The starting design is a nanobody that sits against a patch of strands and loops on a SpaA isopeptide-forming pilin-related protein from Prolixibacteraceae. All the structures and effects on binding described here come from a model that predicts structure, and none was measured in a laboratory.

Target sequence: MKRFNLIAVLTLVLSIWSCTDEEYVKPAPQLQIAVISKYLTPIDGANVTLYNTENDLLMKTDPISTLQTDQAGQALFENLEEQRYFFYVEKDGLDNTSDVAATKNAIETGQRFEVVVKIATPIEY

Starting nanobody: EVQLVESGGGLVQAGESLRLSCAASGSTSGIFIMGWYRQPPGKQREGVAAIYSSGIKVYAESVKGRFAISKANAKNTVYLQMNSLRPEDTAVYYCKVYSYRGDYWGQGTQVTVSS

Backbone model:
Amino acid sequence: MKRFNLIAVLTLVLSIWSCTDEEYVKPAPQLQIAVISKYLTPIDGANVTLYNTENDLLMKTDPISTLQTDQAGQALFENLEEQRYFFYVEKDGLDNTSDVAATKNAIETGQRFEVVVKIATPIEY
Amino acid sequence: EVQLVESGGGLVQAGESLRLSCAASGSTSGIFIMGWYRQPPGKQREGVAAIYSSGIKVYAESVKGRFAISKANAKNTVYLQMNSLRPEDTAVYYCKVYSYRGDYWGQGTQVTVSS
Repeated sequence: MKRFNLIAVLTLVLSIWSCTDEEYVKPAPQLQIAVISKYLTPIDGANVTLYNTENDLLMKTDPISTLQTDQAGQALFENLEEQRYFFYVEKDGLDNTSDVAATKNAIETGQRFEVVVKIATPIEY
Repeated sequence: EVQLVESGGGLVQAGESLRLSCAASGSTSGIFIMGWYRQPPGKQREGVAAIYSSGIKVYAESVKGRFAISKANAKNTVYLQMNSLRPEDTAVYYCKVYSYRGDYWGQGTQVTVSS
């Protein structure tokens, strides 16, 4: 058997991963949401729900997942895709309708993107 | 368990700068946020700036572009550089740290900005 045929198969596997298993595999994108009050205090136990699109966020349909913030006010979403993400954050009747609700750009493989989100009294529309 | 010592306050004229320092001592492991609060005369205390252990910085809207928070991890010290000071920045400034063992306040330092 031509062992260079085996090399061609390994090359195909490498192209699927964009990096070799032997050299380096960048981790999937991560998004860390840090939740604070309007007084700049960390919010423990806030619910953070991710969505793929702005419309899904607005309609509250097809959520990716929900995490609660820890004592430092942080929630970490792992194994994400290279895209923008949209999020709803709420605790005790407060939410992020008056602050940031999306990543500015698509997040990237090999990066942990961090966003600080303030929650306050919901904005009436 | 954590002691906080603020310094750098004083009397300055509008447009001048001050740098506040807050040194943390004691059981400083587990601090995840260090920040500054202020209480203007006759008003409620308000947040000014905070820095996460990750290095992420947050500011009150009224001070963005004028104030800069930073930290020296080896000294467990947080700094507040206050530029282009205005009379409305007059307040007692408090250092605060957030720790997994609890929150701690400094005793405060007076900043007075005259017109």

Residues are numbered sequentially along each chain, without an antibody numbering scheme. The binder's Ile33 and Tyr98 meet the target loop around Pro42, and its framework Tyr37 hydrogen-bonds to the backbone of target Leu40. A second target loop, Gln71 and Ala72, faces the binder's Phe32, Ser99 and Tyr100. CDR2 lies over the target's strands, reaching Ala34, Ile36, Glu114 and Val116.

The first mutant is F32W/I56V. In the binder, Phe32 of CDR1 rests on target Gln71 and Ala72, and Ile56 of CDR2 on target Glu114. By the model, this mutant is far less likely to bind, so the starting design remains the incumbent, the best so far. No reliable pose emerges. Tryptophan may be too bulky beside the loop, though either swap could be responsible.

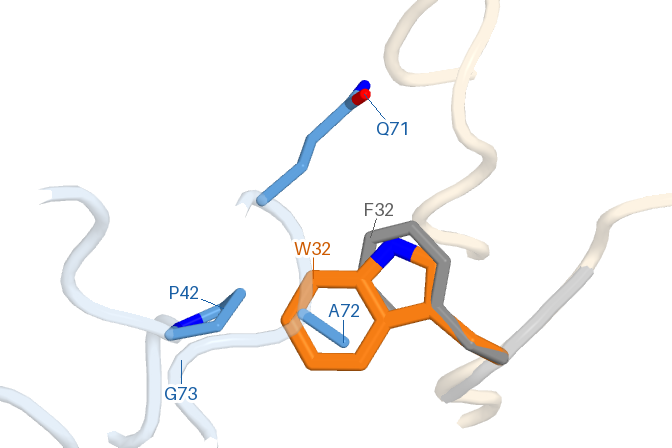
F32W is overlaid on the earlier pose near target Pro42, Gln71 and Ala72, with the old side chain gray, the new one orange and target residues blue. Only one of the repeated predictions is pictured each time, with dashes for its possible hydrogen bonds; only those that persist from model to model count as bonds in the text.

I33M/Y98D changes Ile33, which touches target Pro42, and Tyr98 of CDR3, which covers target Thr41 and Pro42. Predicted binding becomes far less likely, and the model cannot place the nanobody with confidence. A plausible cause is that aspartate brings a charge, costly to remove from water, where a ring lay against an uncharged loop.

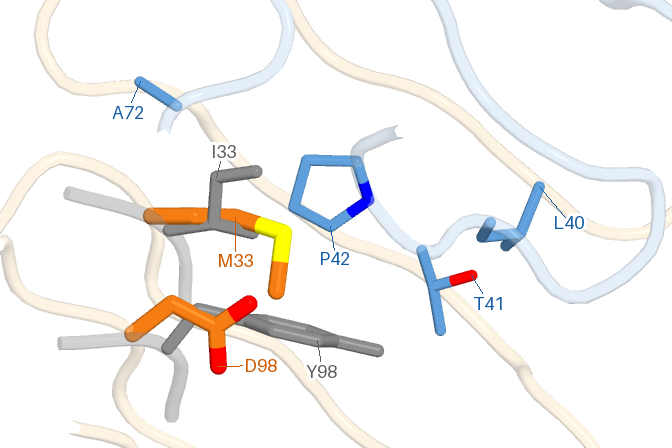
Y98D and I33M are shown with target Leu40, Thr41, Pro42 and Ala72.

Y98N/S99A replaces the same tyrosine along with Ser99, whose backbone hydrogen-bonds to target Gln71. The model finds this mutant about as likely to bind as the incumbent, which stays. Asn98 only grazes target Pro42, and Ala99 only grazes target Gln71. A ring at position 98 is therefore dispensable in this pairing, although the thinner contacts do not explain why.

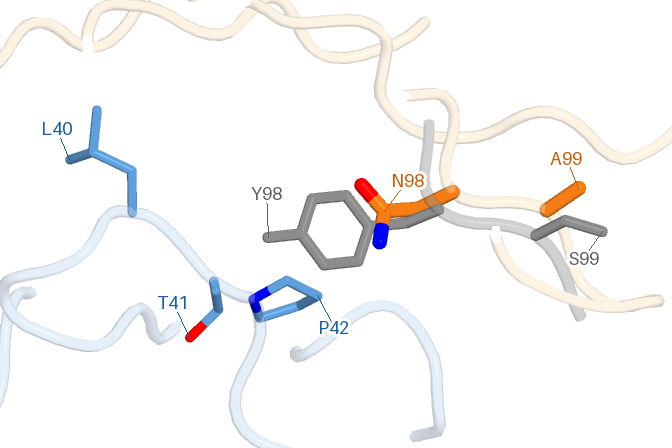
Y98N and S99A appear beside target Leu40, Thr41 and Pro42.

In S54N/K57A, both swaps fall in CDR2, where Ser54 hydrogen-bonds to target Glu114 and Lys57 has no lasting contact. The modelled chance of binding is essentially unchanged, and neither swap is kept. Asn54 preserves the hydrogen bond and also leans on that glutamate, while the binder's Tyr52 gains contact with target Ile36. One small hydrogen-bond donor seems able to stand in for another.

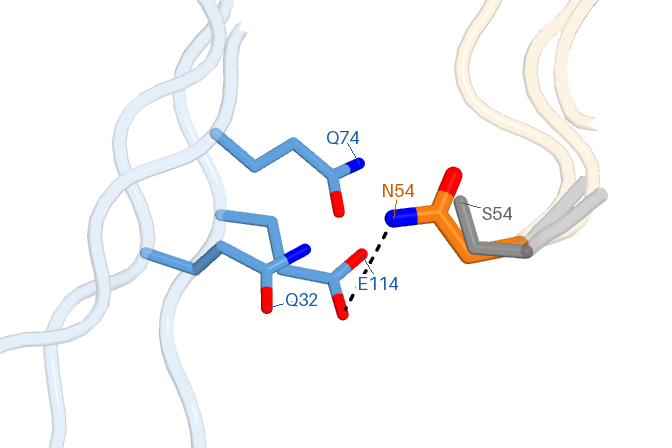
S54N is shown among target Gln32, Gln74 and Glu114.

I33G/Y98L again alters the isoleucine and tyrosine that share target Pro42. This mutant is far less likely to bind, by the model, and has no dependable pose. Glycine removes a side chain and loosens the backbone, while leucine lacks a flat face, so together they may leave the proline poorly covered.

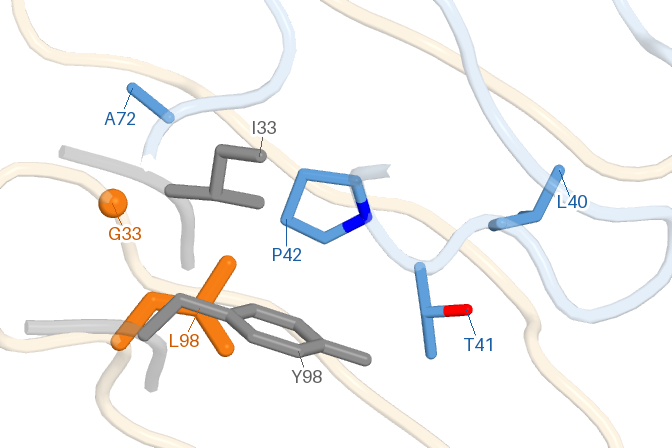
Y98L and I33G are drawn with target Leu40, Thr41, Pro42 and Ala72.

I33T/Y59F pairs a swap at Ile33, on target Pro42, with one at Tyr59, which just brushes target Leu40. The model rates binding far less likely and settles on no clear arrangement. Because Tyr59 contributes so little contact, suspicion falls on the smaller, more polar threonine, but the pair does not isolate it.

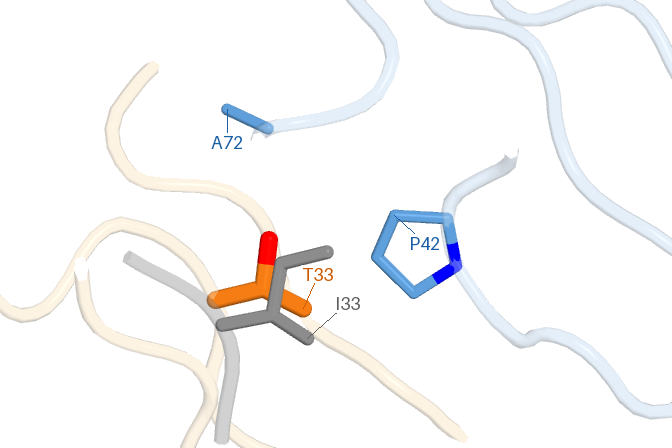
I33T is shown next to target Pro42 and Ala72.

F32W/S54M changes the phenylalanine lying on target Gln71 and Ala72 and the serine bonded to target Glu114. Binding is far less likely in the prediction, with no trustworthy pose. Methionine cannot supply serine's hydrogen bond. Tryptophan at position 32 has also now fared badly with two different partners, which suggests that its double ring fits poorly.

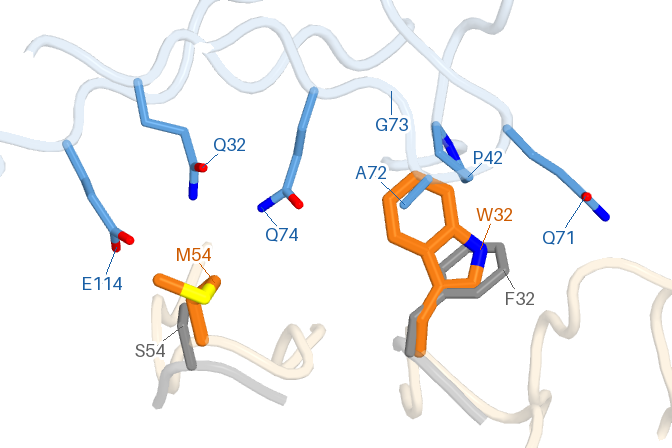
F32W and S54M are overlaid on the earlier pose near target Pro42, Gln71, Ala72 and Glu114.

S53N/Y98E combines a swap at Ser53, which makes no steady contact, with another at the tyrosine over target Thr41 and Pro42. By the model, the result is far less likely to bind, and its placement is uncertain. Glutamate echoes the earlier aspartate, supporting the idea that this loop is a poor neighbor for negative charge.

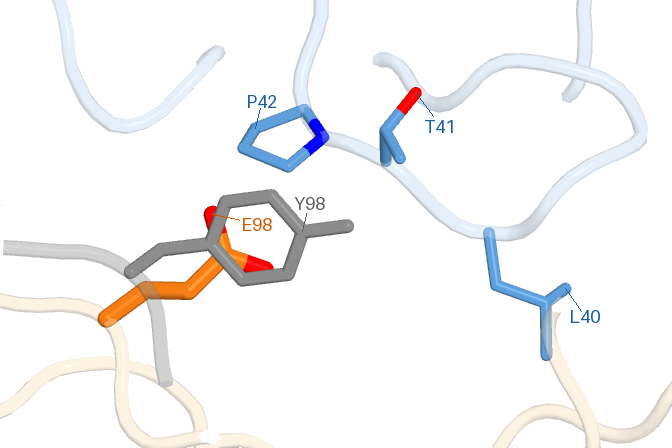
Y98E appears with target Leu40, Thr41 and Pro42.

S29F/Y98D alters that tyrosine together with Ser29, a CDR1 residue with no regular target partner. The mutant comes out far less likely to bind, and the model offers no firm pose. All three mutants with an acid at position 98 have now done badly with different companions, making the acid the likeliest common cause.

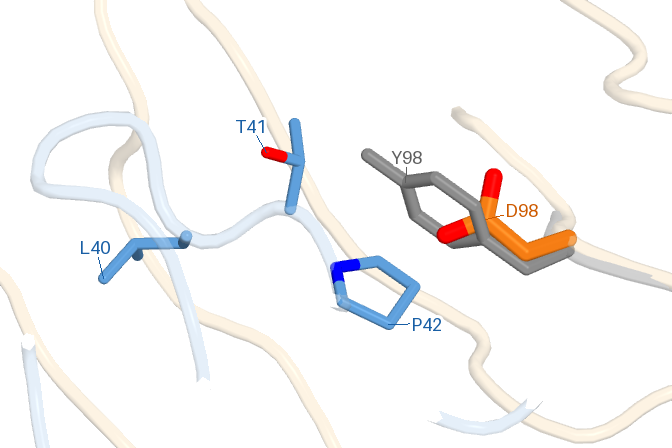
Y98D is overlaid on the earlier pose beside target Leu40, Thr41 and Pro42.

Y52Q/R101H replaces Tyr52, which sits on target Ala34, and Arg101 of CDR3, which has no persistent contact. The computed chance of binding falls steeply, and the pose is unresolved. Polar glutamine may suit the nonpolar strand surface poorly, although an indirect effect of losing the arginine is also possible.

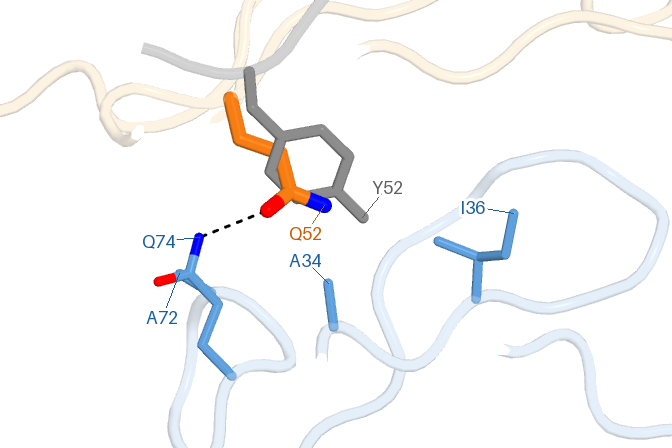
Y52Q is shown with target Ala34, Ile36, Ala72 and Gln74.

Y52V/Y98F swaps two tyrosines, one on target Ala34 and the other on target Thr41 and Pro42. This mutant is far more likely to bind, by the model, and becomes the incumbent. Val52 meets target Val116, Phe98 keeps the tyrosine's loop contacts, and the binder's Tyr37 now presses against target Leu40. Both swaps remove a hydroxyl and leave a nonpolar side chain, which may suit these largely nonpolar surfaces. Their shares of the gain cannot be separated.

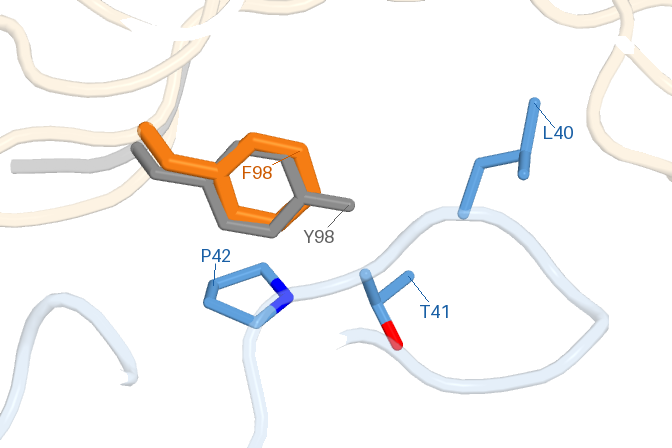
Y98F is drawn beside target Leu40, Thr41 and Pro42.

Built on this design, V52Y/Y100P changes the valine on target Val116 and also Tyr100, which lies against target Gln71 and Ala72 and bonds to that glutamine through its own backbone. The model judges it less likely to bind, so the incumbent holds. Tyr52 returns to target Ala34, and Pro100 scarcely reaches target Gln71. The binder's Phe32 picks up that glutamine, but Tyr37 loses its packing against target Leu40 and Val58 leaves target Ile36. Proline has neither an aromatic ring nor a backbone NH, so it could account for the decline without Tyr52 being at fault.

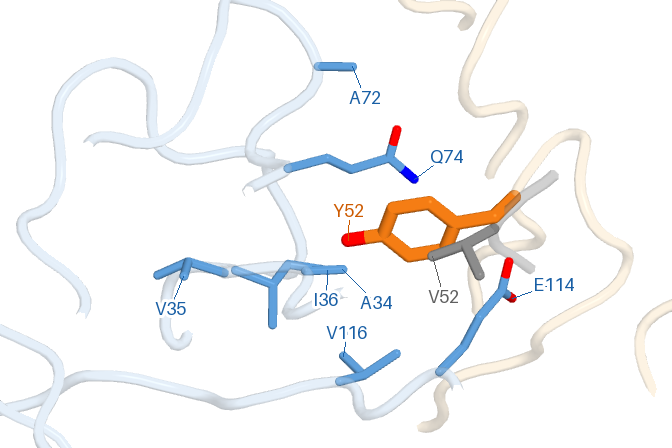
V52Y appears among target Ala34, Ile36, Gln74 and Val116.

F32Y/I33M alters neighbors in CDR1: Phe32, now on target Pro42 and Ala72, and Ile33, on the same proline. Predicted binding is more likely, and both swaps are carried forward. Tyr32 retains the ring's contacts, while Met33 spans target Thr41 as well as Pro42. The longer, flexible methionine may follow the loop more closely, though the tyrosine could also contribute. Its acceptance here further implicates aspartate in the earlier I33M/Y98D result.

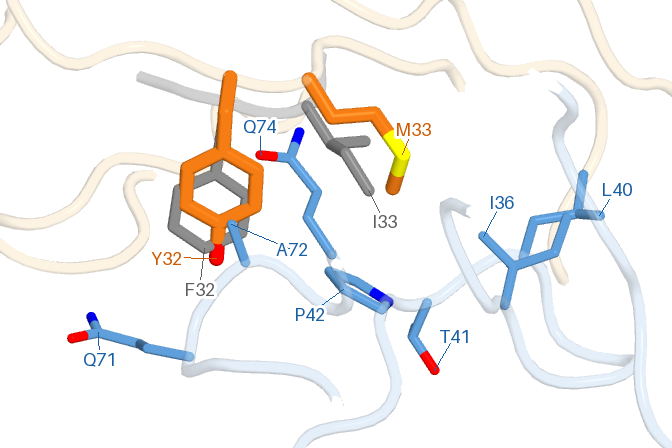
F32Y and I33M are shown with target Thr41, Pro42, Gln71 and Ala72.

S54P/Y100L replaces the serine bonded to target Glu114 and the tyrosine that covers target Ala72 and bonds to target Gln71. Compared with the new incumbent, it is less likely to bind, by the model. Pro54 makes no steady contact, Leu100 keeps the backbone hydrogen bond but loses the packing, and Met33 slips off target Thr41. Losing a polar contact on the strands together with a ring contact on the loop probably explains the drop.

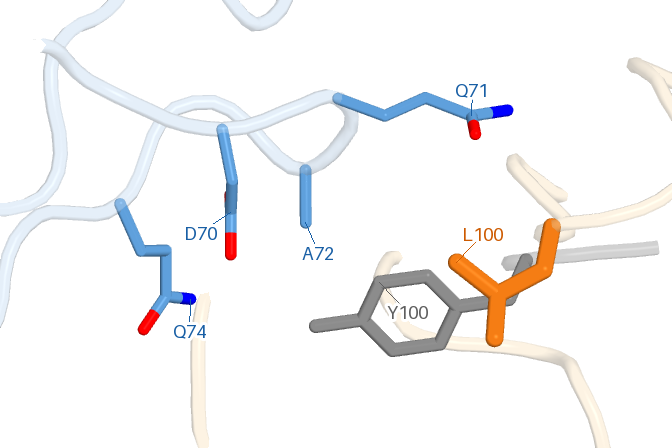
Y100L is drawn near target Asp70, Gln71, Ala72 and Gln74.

F98T/S99R changes Phe98, on target Thr41 and Pro42, and Ser99, which now only skims target Gln71. The model makes binding far less likely and yields no convincing pose. Threonine may be too small to cover the loop, or the long, charged arginine may be hard to accommodate. Since Y98N/S99A was tolerated, loss of the ring alone is an incomplete explanation.

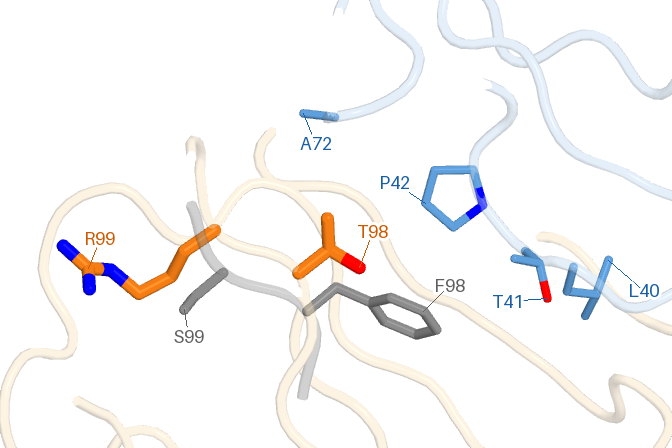
F98T and S99R appear with target Leu40, Thr41, Pro42 and Ala72.

F98H/Y100L swaps two CDR3 rings, one over target Thr41 and Pro42 and the other over target Ala72. This mutant is far less likely to bind in the model. His98 holds only the proline, and Leu100 keeps only the backbone bond to target Gln71. Packing is also lost between Met33 and target Thr41, and between Tyr37 and target Leu40. The smaller, more polar histidine may loosen the fit along this loop, adding to any cost of the leucine.

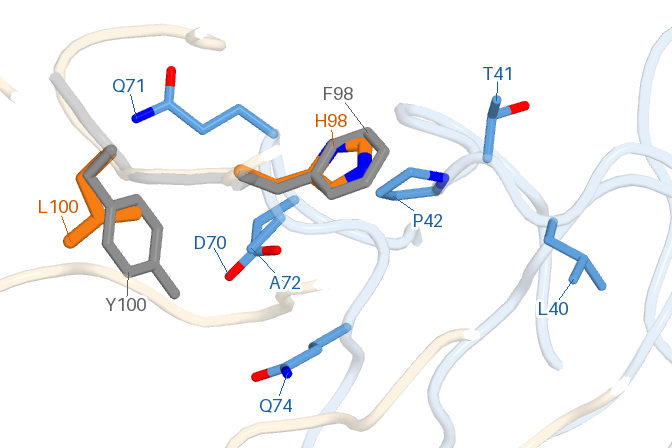
Y100L and F98H are shown beside target Thr41, Pro42, Gln71 and Ala72.

Y32L/V58F replaces Tyr32, on target Pro42 and Ala72, and Val58, which nestles against target Ile36 and Val116. By the model, binding is far less likely, and no pose is secure. Phenylalanine may crowd a site that valine already fills, while leucine gives up a flat ring against the loops. Either could be to blame.

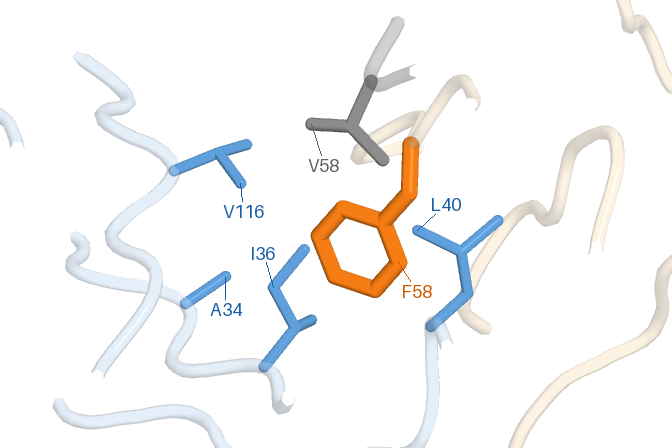
V58F is drawn with target Ala34, Ile36, Leu40 and Val116.

V52Y/I56A changes Val52, on target Val116, and Ile56, on target Glu114 and Val116. The mutant is more likely to bind, by the model, and takes over as the incumbent. Tyr52 now lies against target Ala34, Ile36, Ala72 and Gln74 and hydrogen-bonds to the backbone of target Ala72, while Ala56 makes only glancing contact. The backbone of the binder's Tyr59 gains a bond to target Lys118. In exchange, Met33 leaves target Thr41, Val58 leaves target Ile36, and Tyr100 loses its backbone bond to target Gln71. Trimming position 56 may let CDR2 settle so that the tyrosine fits more fully. V52Y lost ground when paired with Y100P in an earlier design, so a swap has to be judged with its surroundings.

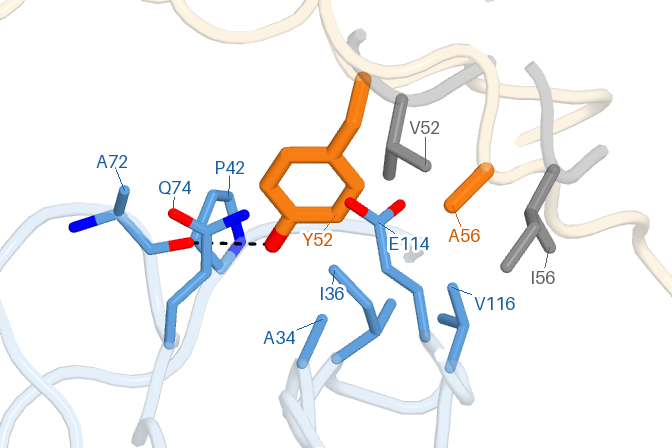
V52Y and I56A appear among target Ala34, Ile36, Ala72, Gln74, Glu114 and Val116.

This mutant is the best design overall, and the model finds it far more likely to bind than the start. It carries F32Y/I33M/I56A/Y98F, with position 52 back at its original tyrosine.

Final nanobody: EVQLVESGGGLVQAGESLRLSCAASGSTSGIYMMGWYRQPPGKQREGVAAIYSSGAKVYAESVKGRFAISKANAKNTVYLQMNSLRPEDTAVYYCKVFSYRGDYWGQGTQVTVSS

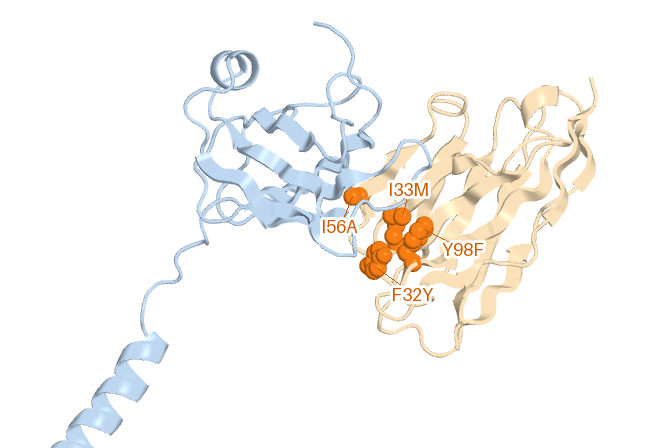
The whole final complex shows the target in pale blue, the binder in pale orange and the side chains that differ from the start as orange spheres.

The final interface is confidently modelled, and the predictions favor a binder that covers both target loops with uncharged, mostly nonpolar side chains. Phe98 and Met33 meet target Pro42, with the ring also covering target Thr41, while Tyr37 both touches target Leu40 and bonds to its backbone. Tyr32 and Tyr100 rest on target Ala72, and Tyr32 bonds to the backbone of target Gln71.

On the strands, the predictions favor Tyr52 paired with a small residue at position 56, and a compact Val58 against target Val116. Polar contacts complete the site. A small donor such as Ser54 serves target Glu114, and target Lys118 takes both a backbone bond from Tyr59 and a salt bridge from the binder's Glu61.

The clearest things to avoid in the binder are an acid at position 98 and tryptophan at 32. The predictions also lean against glycine or threonine at 33, glutamine at 52, a side chain unable to donate a hydrogen bond at 54, a bulky ring at 58, histidine or threonine at 98, and loss of the ring at 100, although each of these was seen only alongside a second swap.